# A nanobody against an esterase family protein from Tetragenococcus halophilus

The binder covers a patch of helices and connecting loops on an esterase family protein from Tetragenococcus halophilus. This surface mixes aromatic rings and leucines with polar and charged side chains.

Target sequence: MHFEQRSFYSNQLEKEMPFNVYGHAGKAVLVFPSSGGSQNEYADFGMIASCSSFIEKGLLRFYTAASYDNESWLANNKSPHEMAEAHRCYENYIIQELIPLITYETNSPQVIATGCSMGGFHTLNFALKHPDIFTTAIALSGVYDIRFFTGDYYNDLAVYFNSPIDYLPSLKDPWFIDHYRQNTYITCVGQGDWELPHLLQTKNLQKILKLETYFSIRIPWYTKHLMHKINFNLLA

Starting nanobody: EVQLVESGGGLVQTGDSLRLSCAASGSTDYINIMAWFRQAPGKQRELVARVFNDGSTYYADFAKVRFTISRDTAKQTVYLQMSSLRPEDTAVYYCAVAKSFTLYWGQGTQVTVSS

In silico complex, binder last:
């Protein structure tokens, strides 16, 4: 399997940002890591191995990003507003710097987003805010109410724009709505006790946005099961 | 693009009332939120009140009792009715609207409350 460890200096984040590439051809998949995860996490959890047949056949090329969450949504010393402003720098890095590199290398303007937990949040939030770039989103055991990270944010608008549960009911712009109708949004969540907050957030999102949702007893099970069930022929 | 013009600011005395207006023009379809913010000298800009496109409202704690936000959809105008004004309310008041995921800001109108 083709594998590269890469990095470049991000002007938006003002630091060197690493990422890994798995595969040589096919549809681009951008992976957001979970809380505290690195660009290595997706492979370390066996997810790259689970997709190896698609990767080796040249159907999928995986780009695994690094997180910025310790500077943003997980920064204990920041207000919710400051968290959102730091996240905007990460969003600008992804959209203005990393995505153009990916779309150039894969000769495609469209990218599949995926990730687990914190990565599931980023997956859906990025895909809903940029539905012309991320036409497929596969969010695994995500959270979609930003209060999971910030607590009460007192209706700060910068924070509001990053809370799918909050912004979807009021979003009526037909440019976004028409893209959502054409795009594919898949959520998966385990039903174990430790996943209860993620399960509740996924169910709340289903009330607002009609999604395909898969339920699992265990996170490792749903991860493998979901990847095999998606049938990446839809993505190719 | 959305352009915002605030009006109605000025110098008033403690206990007075004041009504701020903000007219939105340009591409004003599908505005999600109309809001008022304020910024006192040396302080961060803070939300005063907002109204969603479904008519629901939110007020900061300092504004809940004394301030009322409303909108006129036909005029694409948002209002802030301020009553029982205090010196602590002295600030530049900014109109803001959200269209999808973009905030647009007015230039601000000064409100000064004397003792």
């Amino acid at each position: 399997m083709h594998f590269e460890q890469r990095s470049f200096y991000s002007n938006q984040l003002e630091k060197e940002m690493p990422f890994n590439v798995y595969g040589h051809a096919g549809k681009a998949v951008l992976v957001f890591p979970s809380s505290g995860g690195s660009q290595n996490e997706y492979a370390d959890f066996g997810m790259i191995a689970s997709c190896s047949s698609f990767i080796e056949k040249g159907l999928l090329r995986f780009y695994t990003a690094a997180s910025y969450d310790n500077e943003s949504w997980l920064a204990n010393n920041k207000s919710p507003h400051e968290m959102a402003e730091a996240h905007r720098c990460y969003e600008n890095y992804i959209i203005q710097e990393l995505i153009p590199l990916i779309t150039y290398e894969t000769n495609s303007p469209q990218v599949i987003a995926t990730g687990c937990s914190m990565g599931g949040f980023h997956t859906l939030n990025f895909a809903l805010k940029h539905p012309d770039i991320f036409t497929t989103a596969i969010a695994l055991s995500g959270v979609y109410d930003i209060r999971f990270f910030t607590g009460d944010y007192y209706n700060d608008l910068a924070v509001y724009f990053n809370s799918p549960i909050d912004y979807l009911p009021s979003l009526k712009d037909p440019w976004f709505i028409d893209h959502y109708r054409q795009n594919t949004y898949i959520t998966c969540v385990g039903q174990g006790d430790w996943e209860l907050p993620h399960l509740l957030q996924t169910k709340n999102l289903q009330k607002i946005l009609k999604l395909e949702t898969y339920f699992s007893i265990r996170i490792p099970w749903y991860t493998k099961h979901l990847m095999h069930k998606i049938n990446f022929n839809l993505l190719a | 693009e959305v352009q915002l013009v605030e009006s109605g600011g000025g110098l008033v005395q403690t206990g007075d009332s004041l009504r701020l207006s903000c007219a939105a023009s340009g591409s004003t379809d599908y505005i999600n939120i109309m809001a008022w913010f304020r910024q006192a000298p040396g302080k961060q800009r803070e939300l005063v009140a907002r109204v969603f496109n479904d008519g629901s409202t939110y007020y900061a704690d300092f504004a809940k009792v004394r301030f009322t936000i409303s909108r006129d959809t036909a005029k694409q105008t948002v209002y802030l009715q301020m009553s029982s004004l205090r010196p602590e309310d002295t600030a530049v008041y900014y109109c803001a609207v959200a269209k999808s995921f973009t905030l647009y800001w007015g230039q601000g109108t000064q409100v000064t409350v004397s003792s």

All structures and binding outcomes here are computed predictions, not measurements. Numbering runs sequentially along each chain, without an antibody scheme. Each trial swaps binder residues in the incumbent, the best design so far.

## The CDR loops and the target's aromatic rings

Trial 1 combines p.Ile33Lys, p.Ser100Ile and p.Phe101Tyr. Ile33 rests on target Tyr160, while Ser100 hydrogen-bonds to target Asp173 and touches Phe176. Phe101 sits among target Lys129, Phe161, Tyr167, Leu171 and Phe176. The thing to know about these swaps is that they greatly weaken the predicted interaction. No reliable pose emerges. A charge or hydroxyl may be costly in these largely nonpolar surroundings, as may the loss of serine's hydrogen bond.

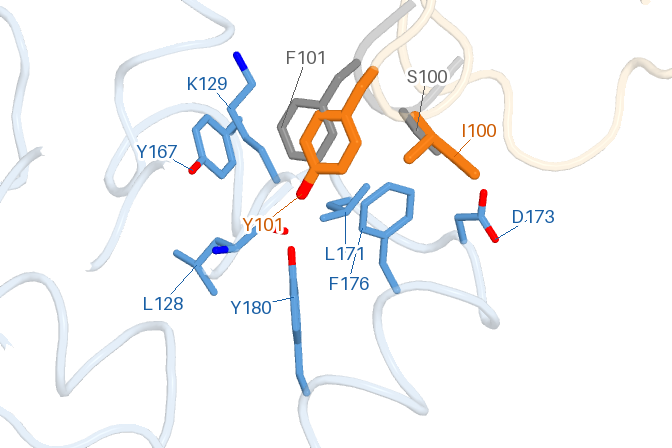
Swaps p.Phe101Tyr and p.Ser100Ile are overlaid on the earlier pose, with old side chains gray, new ones orange, and target residues, including Tyr167, Asp173 and Phe176, blue. The close-ups each come from a single predicted structure, whose polar contacts are dashed; the text goes by what most predictions agree on, which may be fewer bonds.

Trial 2 makes p.Tyr30Gly, p.Phe52Gly and p.Asn53Arg. Tyr30 in CDR1 covers target Lys172, Asp173 and Pro174. In CDR2, Phe52 meets target Tyr160 and Asn53 hydrogen-bonds to the backbone of target Ser170. At a glance, the set seems to hurt predicted binding badly. The binder cannot be placed with confidence, plausibly because the glycines remove two rings and loosen both loops.

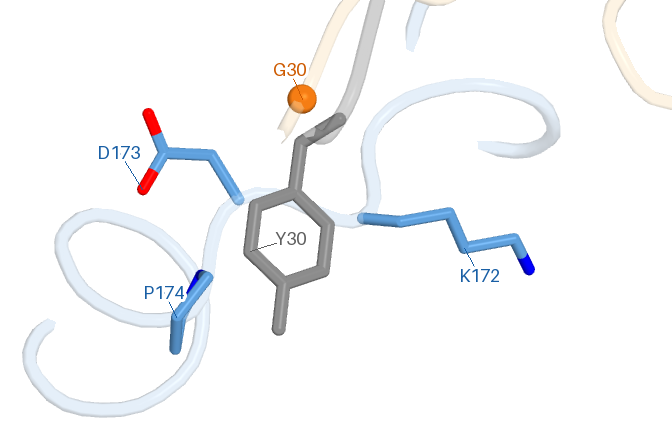
Swap p.Tyr30Gly is overlaid on the earlier pose beside target Lys172, Asp173 and Pro174.

Trial 3 brings p.Asp29Glu, p.Asn32Gln and p.Ser100Gly. Asp29 has no stable contact, Asn32 grazes target Tyr160, Ser170 and Leu171, and Ser100 bonds to target Asp173. In this variant, predicted recognition improves, making it the incumbent. Gln32 hydrogen-bonds to target Tyr160 and settles against Ser170 and Leu171. Glu29 remains unengaged, and Gly100 only brushes target Phe161, Leu171 and Phe176. Glutamine's extra reach may outweigh the lost serine bond, although no swap is tested alone.

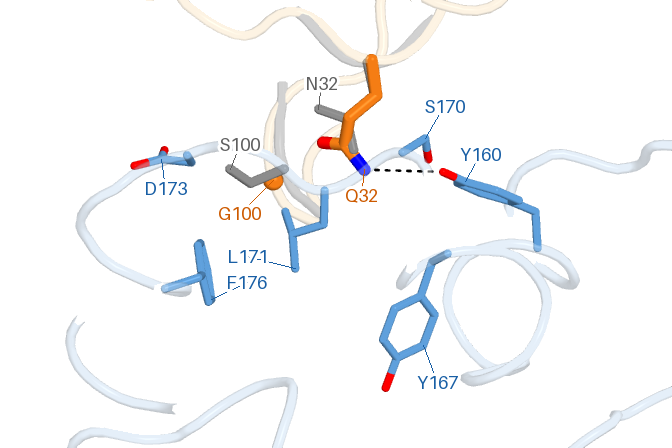
Swaps p.Asn32Gln and p.Ser100Gly appear with target Tyr160, Ser170, Leu171 and Asp173.

Trial 4 pairs p.Ile33Val with p.Leu103Glu. Ile33 touches target Tyr160, and Leu103 in CDR3 lies against target Leu157 and Phe161. With these swaps, the binder is expected to grip far worse. Val33 keeps its contact, but Glu103 merely skims target Leu157 and Ala158, and Gln32 shifts its hydrogen bond from target Tyr160 to Ser170. Poorer packing at position 103 probably contributes.

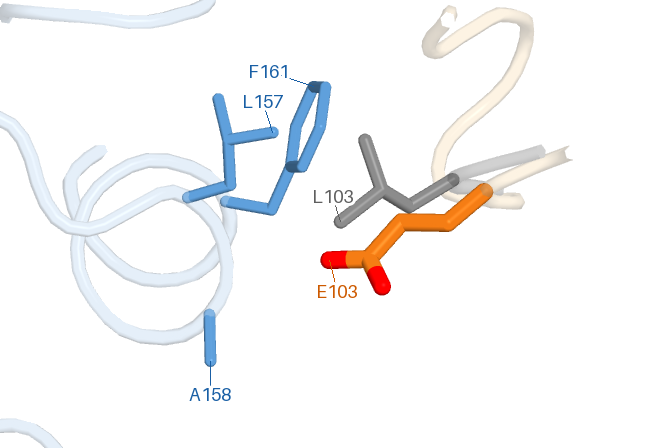
Swap p.Leu103Glu appears with target Leu157, Ala158 and Phe161.

## CDR2 and its neighbours

Trial 5 introduces p.Tyr30Lys, p.Phe52Tyr and p.Tyr58Thr. The old rings touch the target's Lys172 to Pro174 stretch, Tyr160 and Asn155, respectively. The variant gives a large predicted affinity loss. Its pose is uncertain, but removing two tyrosines may strip packing from both ends of the site.

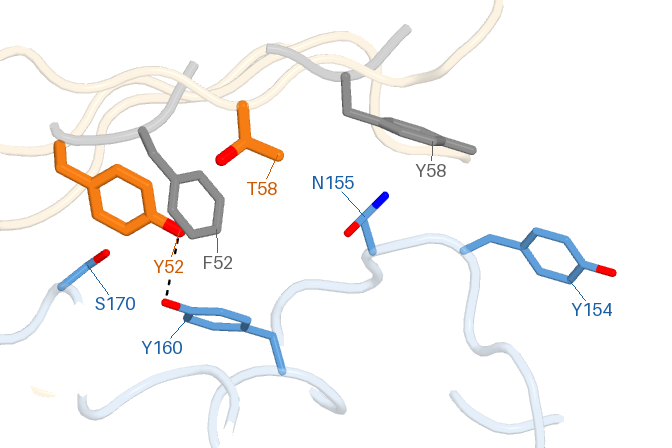
Swaps p.Phe52Tyr and p.Tyr58Thr appear with target Tyr154, Asn155 and Tyr160.

Trial 6 makes p.Phe52Asp, p.Asn53Ser and p.Thr102Ser. Phe52 leans on target Tyr160, Asn53 bonds to target Ser170, and Thr102 grazes target Phe161. Modelled against the target, the variant loses affinity. Asp52 has no lasting contact, and both serines touch only lightly. Binder Arg50 gains packing against target Leu157 and Tyr160, but Gln32 loses its hydrogen bond and Leu103 leaves target Phe161. The missing bonds from positions 32 and 53 may explain the decline.

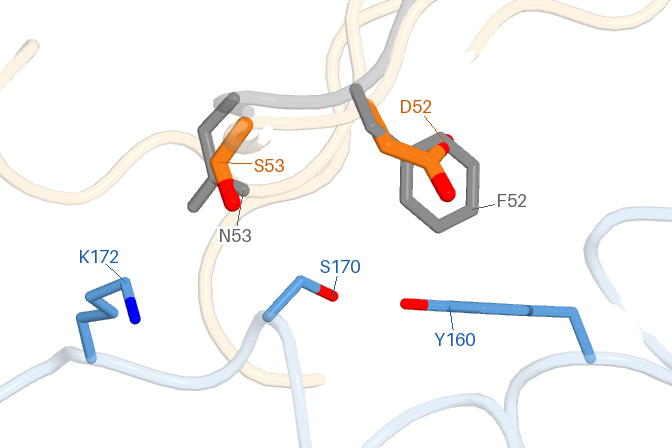
Swaps p.Asn53Ser and p.Phe52Asp appear with target Tyr160, Ser170 and Lys172.

## The middle of CDR3

Trial 7 pairs p.Phe101Asp with p.Thr102Ile. Phe101 nestles in the target's aromatic cluster, while Thr102 just reaches target Phe161. The main point about this pair is that it sharply weakens the computed interaction. No dependable pose results. A short carboxylate is probably a poor substitute for a ring among so many nonpolar groups.

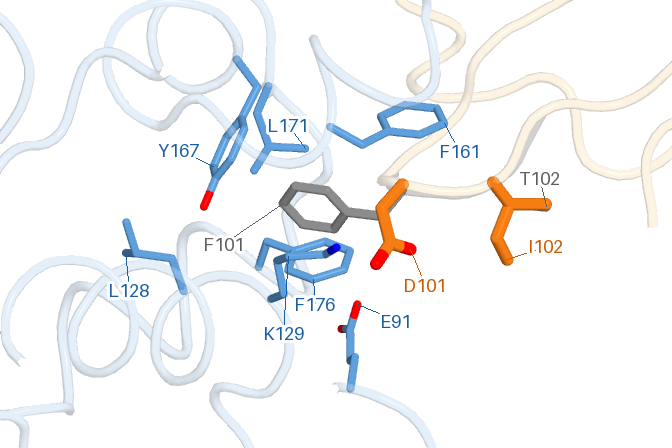
Swaps p.Phe101Asp and p.Thr102Ile are overlaid on the earlier pose near target Lys129, Phe161, Tyr167 and Phe176.

Trial 8 combines p.Tyr30Pro, p.Asn53Val and p.Gly100Ser. Tyr30 covers target Lys172 to Pro174, Asn53 bonds to target Ser170, and Gly100 brushes target Phe161, Leu171 and Phe176. In brief, predicted binding seems to suffer severely, and the binder's placement is unresolved. The starting design accommodates Ser100, so suspicion falls more on the lost ring and on valine's inability to form a side-chain hydrogen bond.

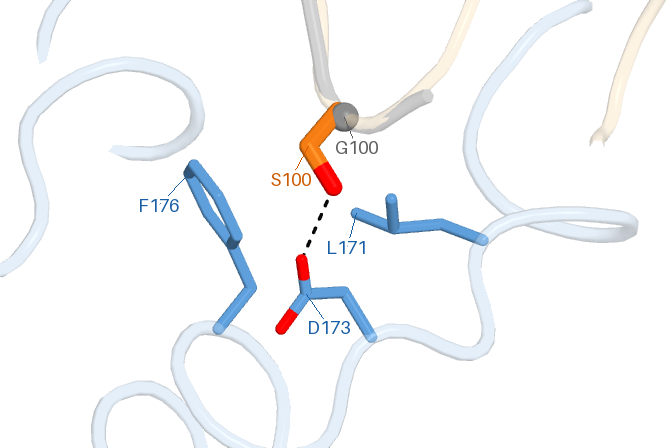
Swap p.Gly100Ser appears with target Leu171, Asp173 and Phe176.

Trial 9 makes p.Tyr58Phe and p.Gly100Tyr. Tyr58 rests on target Asn155, and Gly100 lies close to target Leu171 and Phe176. In this variant, predicted recognition is far poorer than in the incumbent. There are no trustworthy contacts to inspect. Tyrosine may crowd position 100, though the hydroxyl removed at 58 could also matter.

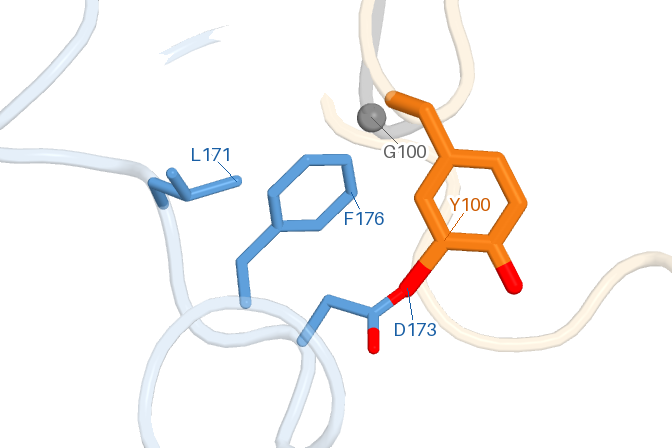
Swap p.Gly100Tyr appears with target Leu171, Asp173 and Phe176.

## The target surface from Tyr154 to Phe161

Trial 10 pairs p.Phe52Leu with p.Ala98Val. Phe52 touches target Tyr160, and Ala98 in CDR3 touches target Phe161. With these swaps, the binder is predicted to grip better and becomes the incumbent. Leu52 makes no persistent contact, whereas Val98 reaches both target Leu157 and Phe161. The added nonpolar packing may help, and the ring at 52 appears dispensable, but the two effects cannot be separated.

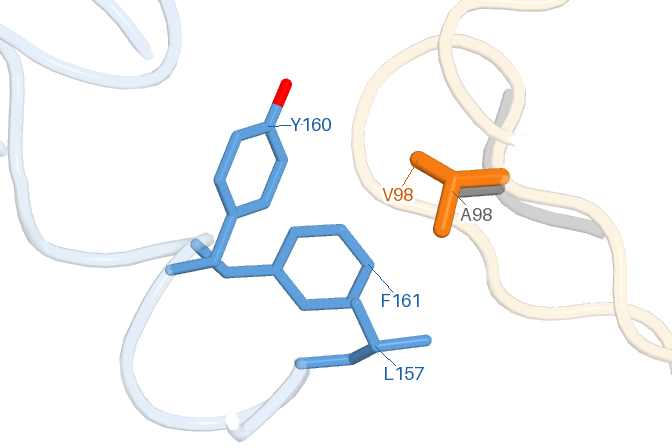
Swap p.Ala98Val appears with target Leu157, Tyr160 and Phe161.

Trial 11 introduces p.Gln32Thr and p.Leu103Val. Gln32 bonds to target Tyr160 and contacts Ser170 and Leu171, while Leu103 meets target Leu157 and Phe161. The variant yields a predicted affinity loss. Val103 keeps both partners, but Thr32 retains only target Ser170, suggesting that threonine is too short to replace glutamine.

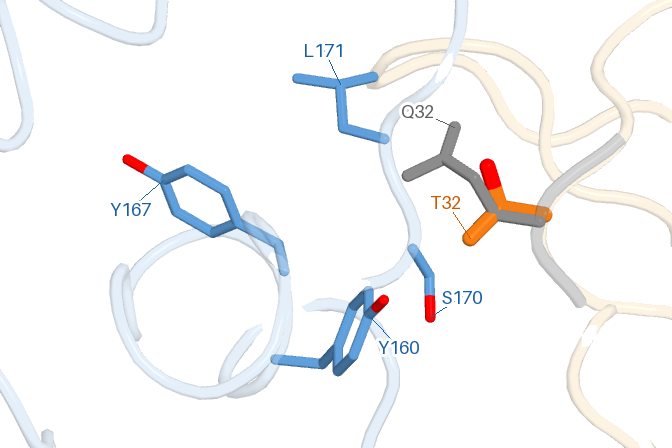
Swap p.Gln32Thr appears with target Tyr160, Ser170 and Leu171.

Trial 12 makes p.Tyr58Met and p.Lys99Arg. In this incumbent, Tyr58 spans target Tyr154 and Asn155, and Lys99 scarcely reaches target Asp173. Assessed against the target, the variant shows a loss in computed affinity. Arg99 forms a salt bridge with target Asp173, while Met58 keeps only target Asn155. The bridge, which must compete with water, may not repay the lost aromatic packing.

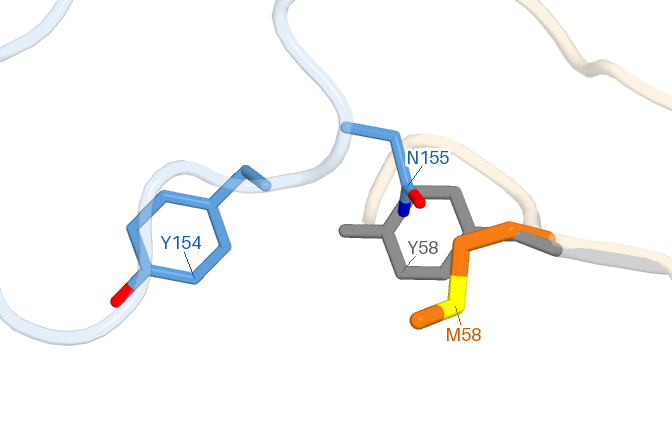
Swap p.Tyr58Met appears with target Tyr154 and Asn155.

Trial 13 combines p.Val98Ala and p.Leu103Asp. Both old side chains lie against target Leu157 and Phe161. What matters about this pair is that it strengthens the predicted interaction, so both swaps pass into the incumbent. Asp103 keeps both partners, and Ala98 keeps target Phe161. Binder Arg50 adds packing against target Asn155, while Tyr58 loses target Tyr154. These contacts do not readily explain the gain.

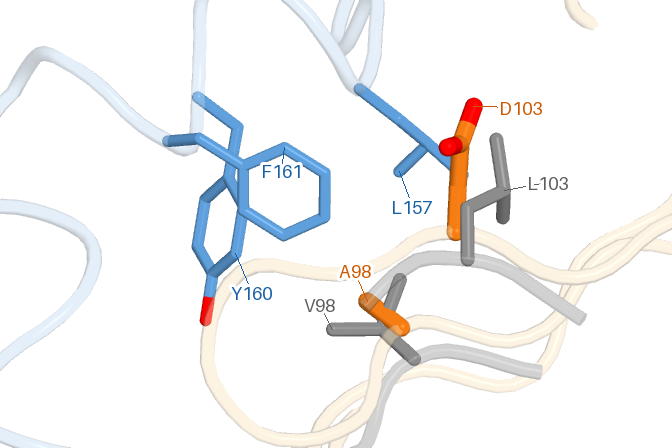
Swaps p.Val98Ala and p.Leu103Asp appear with target Leu157, Tyr160 and Phe161.

Trial 14 brings p.Ala98Gln and p.Asp103Trp. Both old residues touch target Phe161, and Asp103 also meets target Leu157. On a quick reading, the pair seems to hurt modelled binding greatly. No convincing pose is found, perhaps because two larger side chains overfill the space beside this helix.

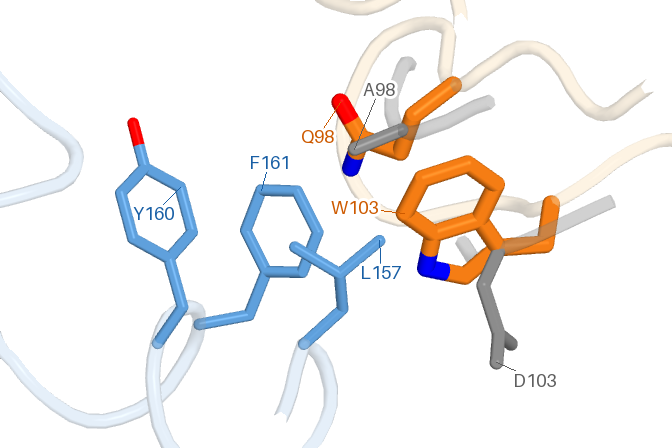
Swaps p.Asp103Trp and p.Ala98Gln appear with target Leu157, Tyr160 and Phe161.

Trial 15 makes p.Gln32Tyr, p.Ile33Val and p.Tyr58Glu. Gln32 and Ile33 both engage target Tyr160, and Tyr58 rests on target Asn155. In this variant, expected recognition is much poorer than in the incumbent. The pose is unreliable. A rigid ring may fail to reproduce glutamine's hydrogen bond, while the other swaps may reduce packing.

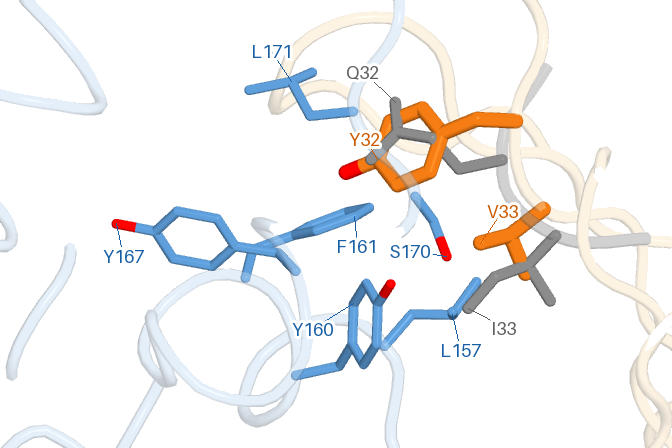
Swaps p.Gln32Tyr and p.Ile33Val appear with target Tyr160, Ser170 and Leu171.

## The whole interface

The best design comes from trial 13 and is predicted to bind far better than the start, with a confidently modelled interface. It carries p.Asp29Glu, p.Asn32Gln, p.Phe52Leu, p.Ser100Gly and p.Leu103Asp.

Final nanobody: EVQLVESGGGLVQTGDSLRLSCAASGSTEYIQIMAWFRQAPGKQRELVARVLNDGSTYYADFAKVRFTISRDTAKQTVYLQMSSLRPEDTAVYYCAVAKGFTDYWGQGTQVTVSS

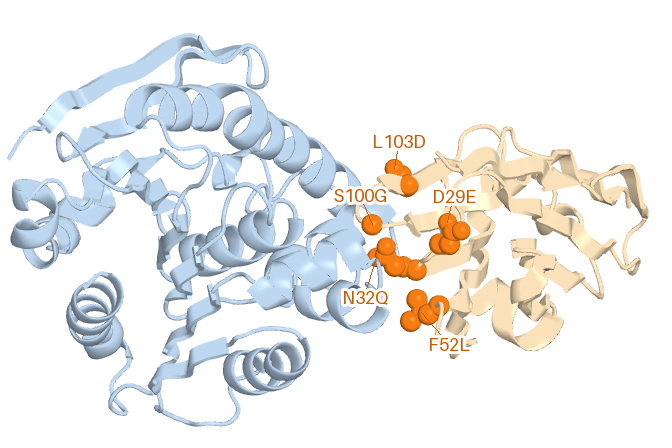
The final complex shows the target in pale blue and the binder in pale orange, with side chains that differ from the start as orange spheres.

The predictions favor a nonpolar core, with binder Phe101 in the target's aromatic cluster, Ile33 on target Tyr160 and framework Phe37 on target Leu157. Around it they favor polar side chains long enough to form hydrogen bonds: Gln32 to target Tyr160, Asn53 to the backbone of target Ser170, and Arg50 to target Asn155. At the edges, Tyr30 covers target Lys172 to Pro174, while Tyr58 joins framework Leu47 against target Asn155.

Elsewhere in CDR3, the favored residues are compact: glycine at 100, alanine or valine at 98, and at 103 a side chain such as aspartate that stays against target Leu157 and Phe161. Because the swaps always come in groups, these preferences remain inferences. The predictions argue against bulk at binder positions 98 and 100, charge at 101, shorter side chains at 32 and 53, and giving up the tyrosines at 30 and 58.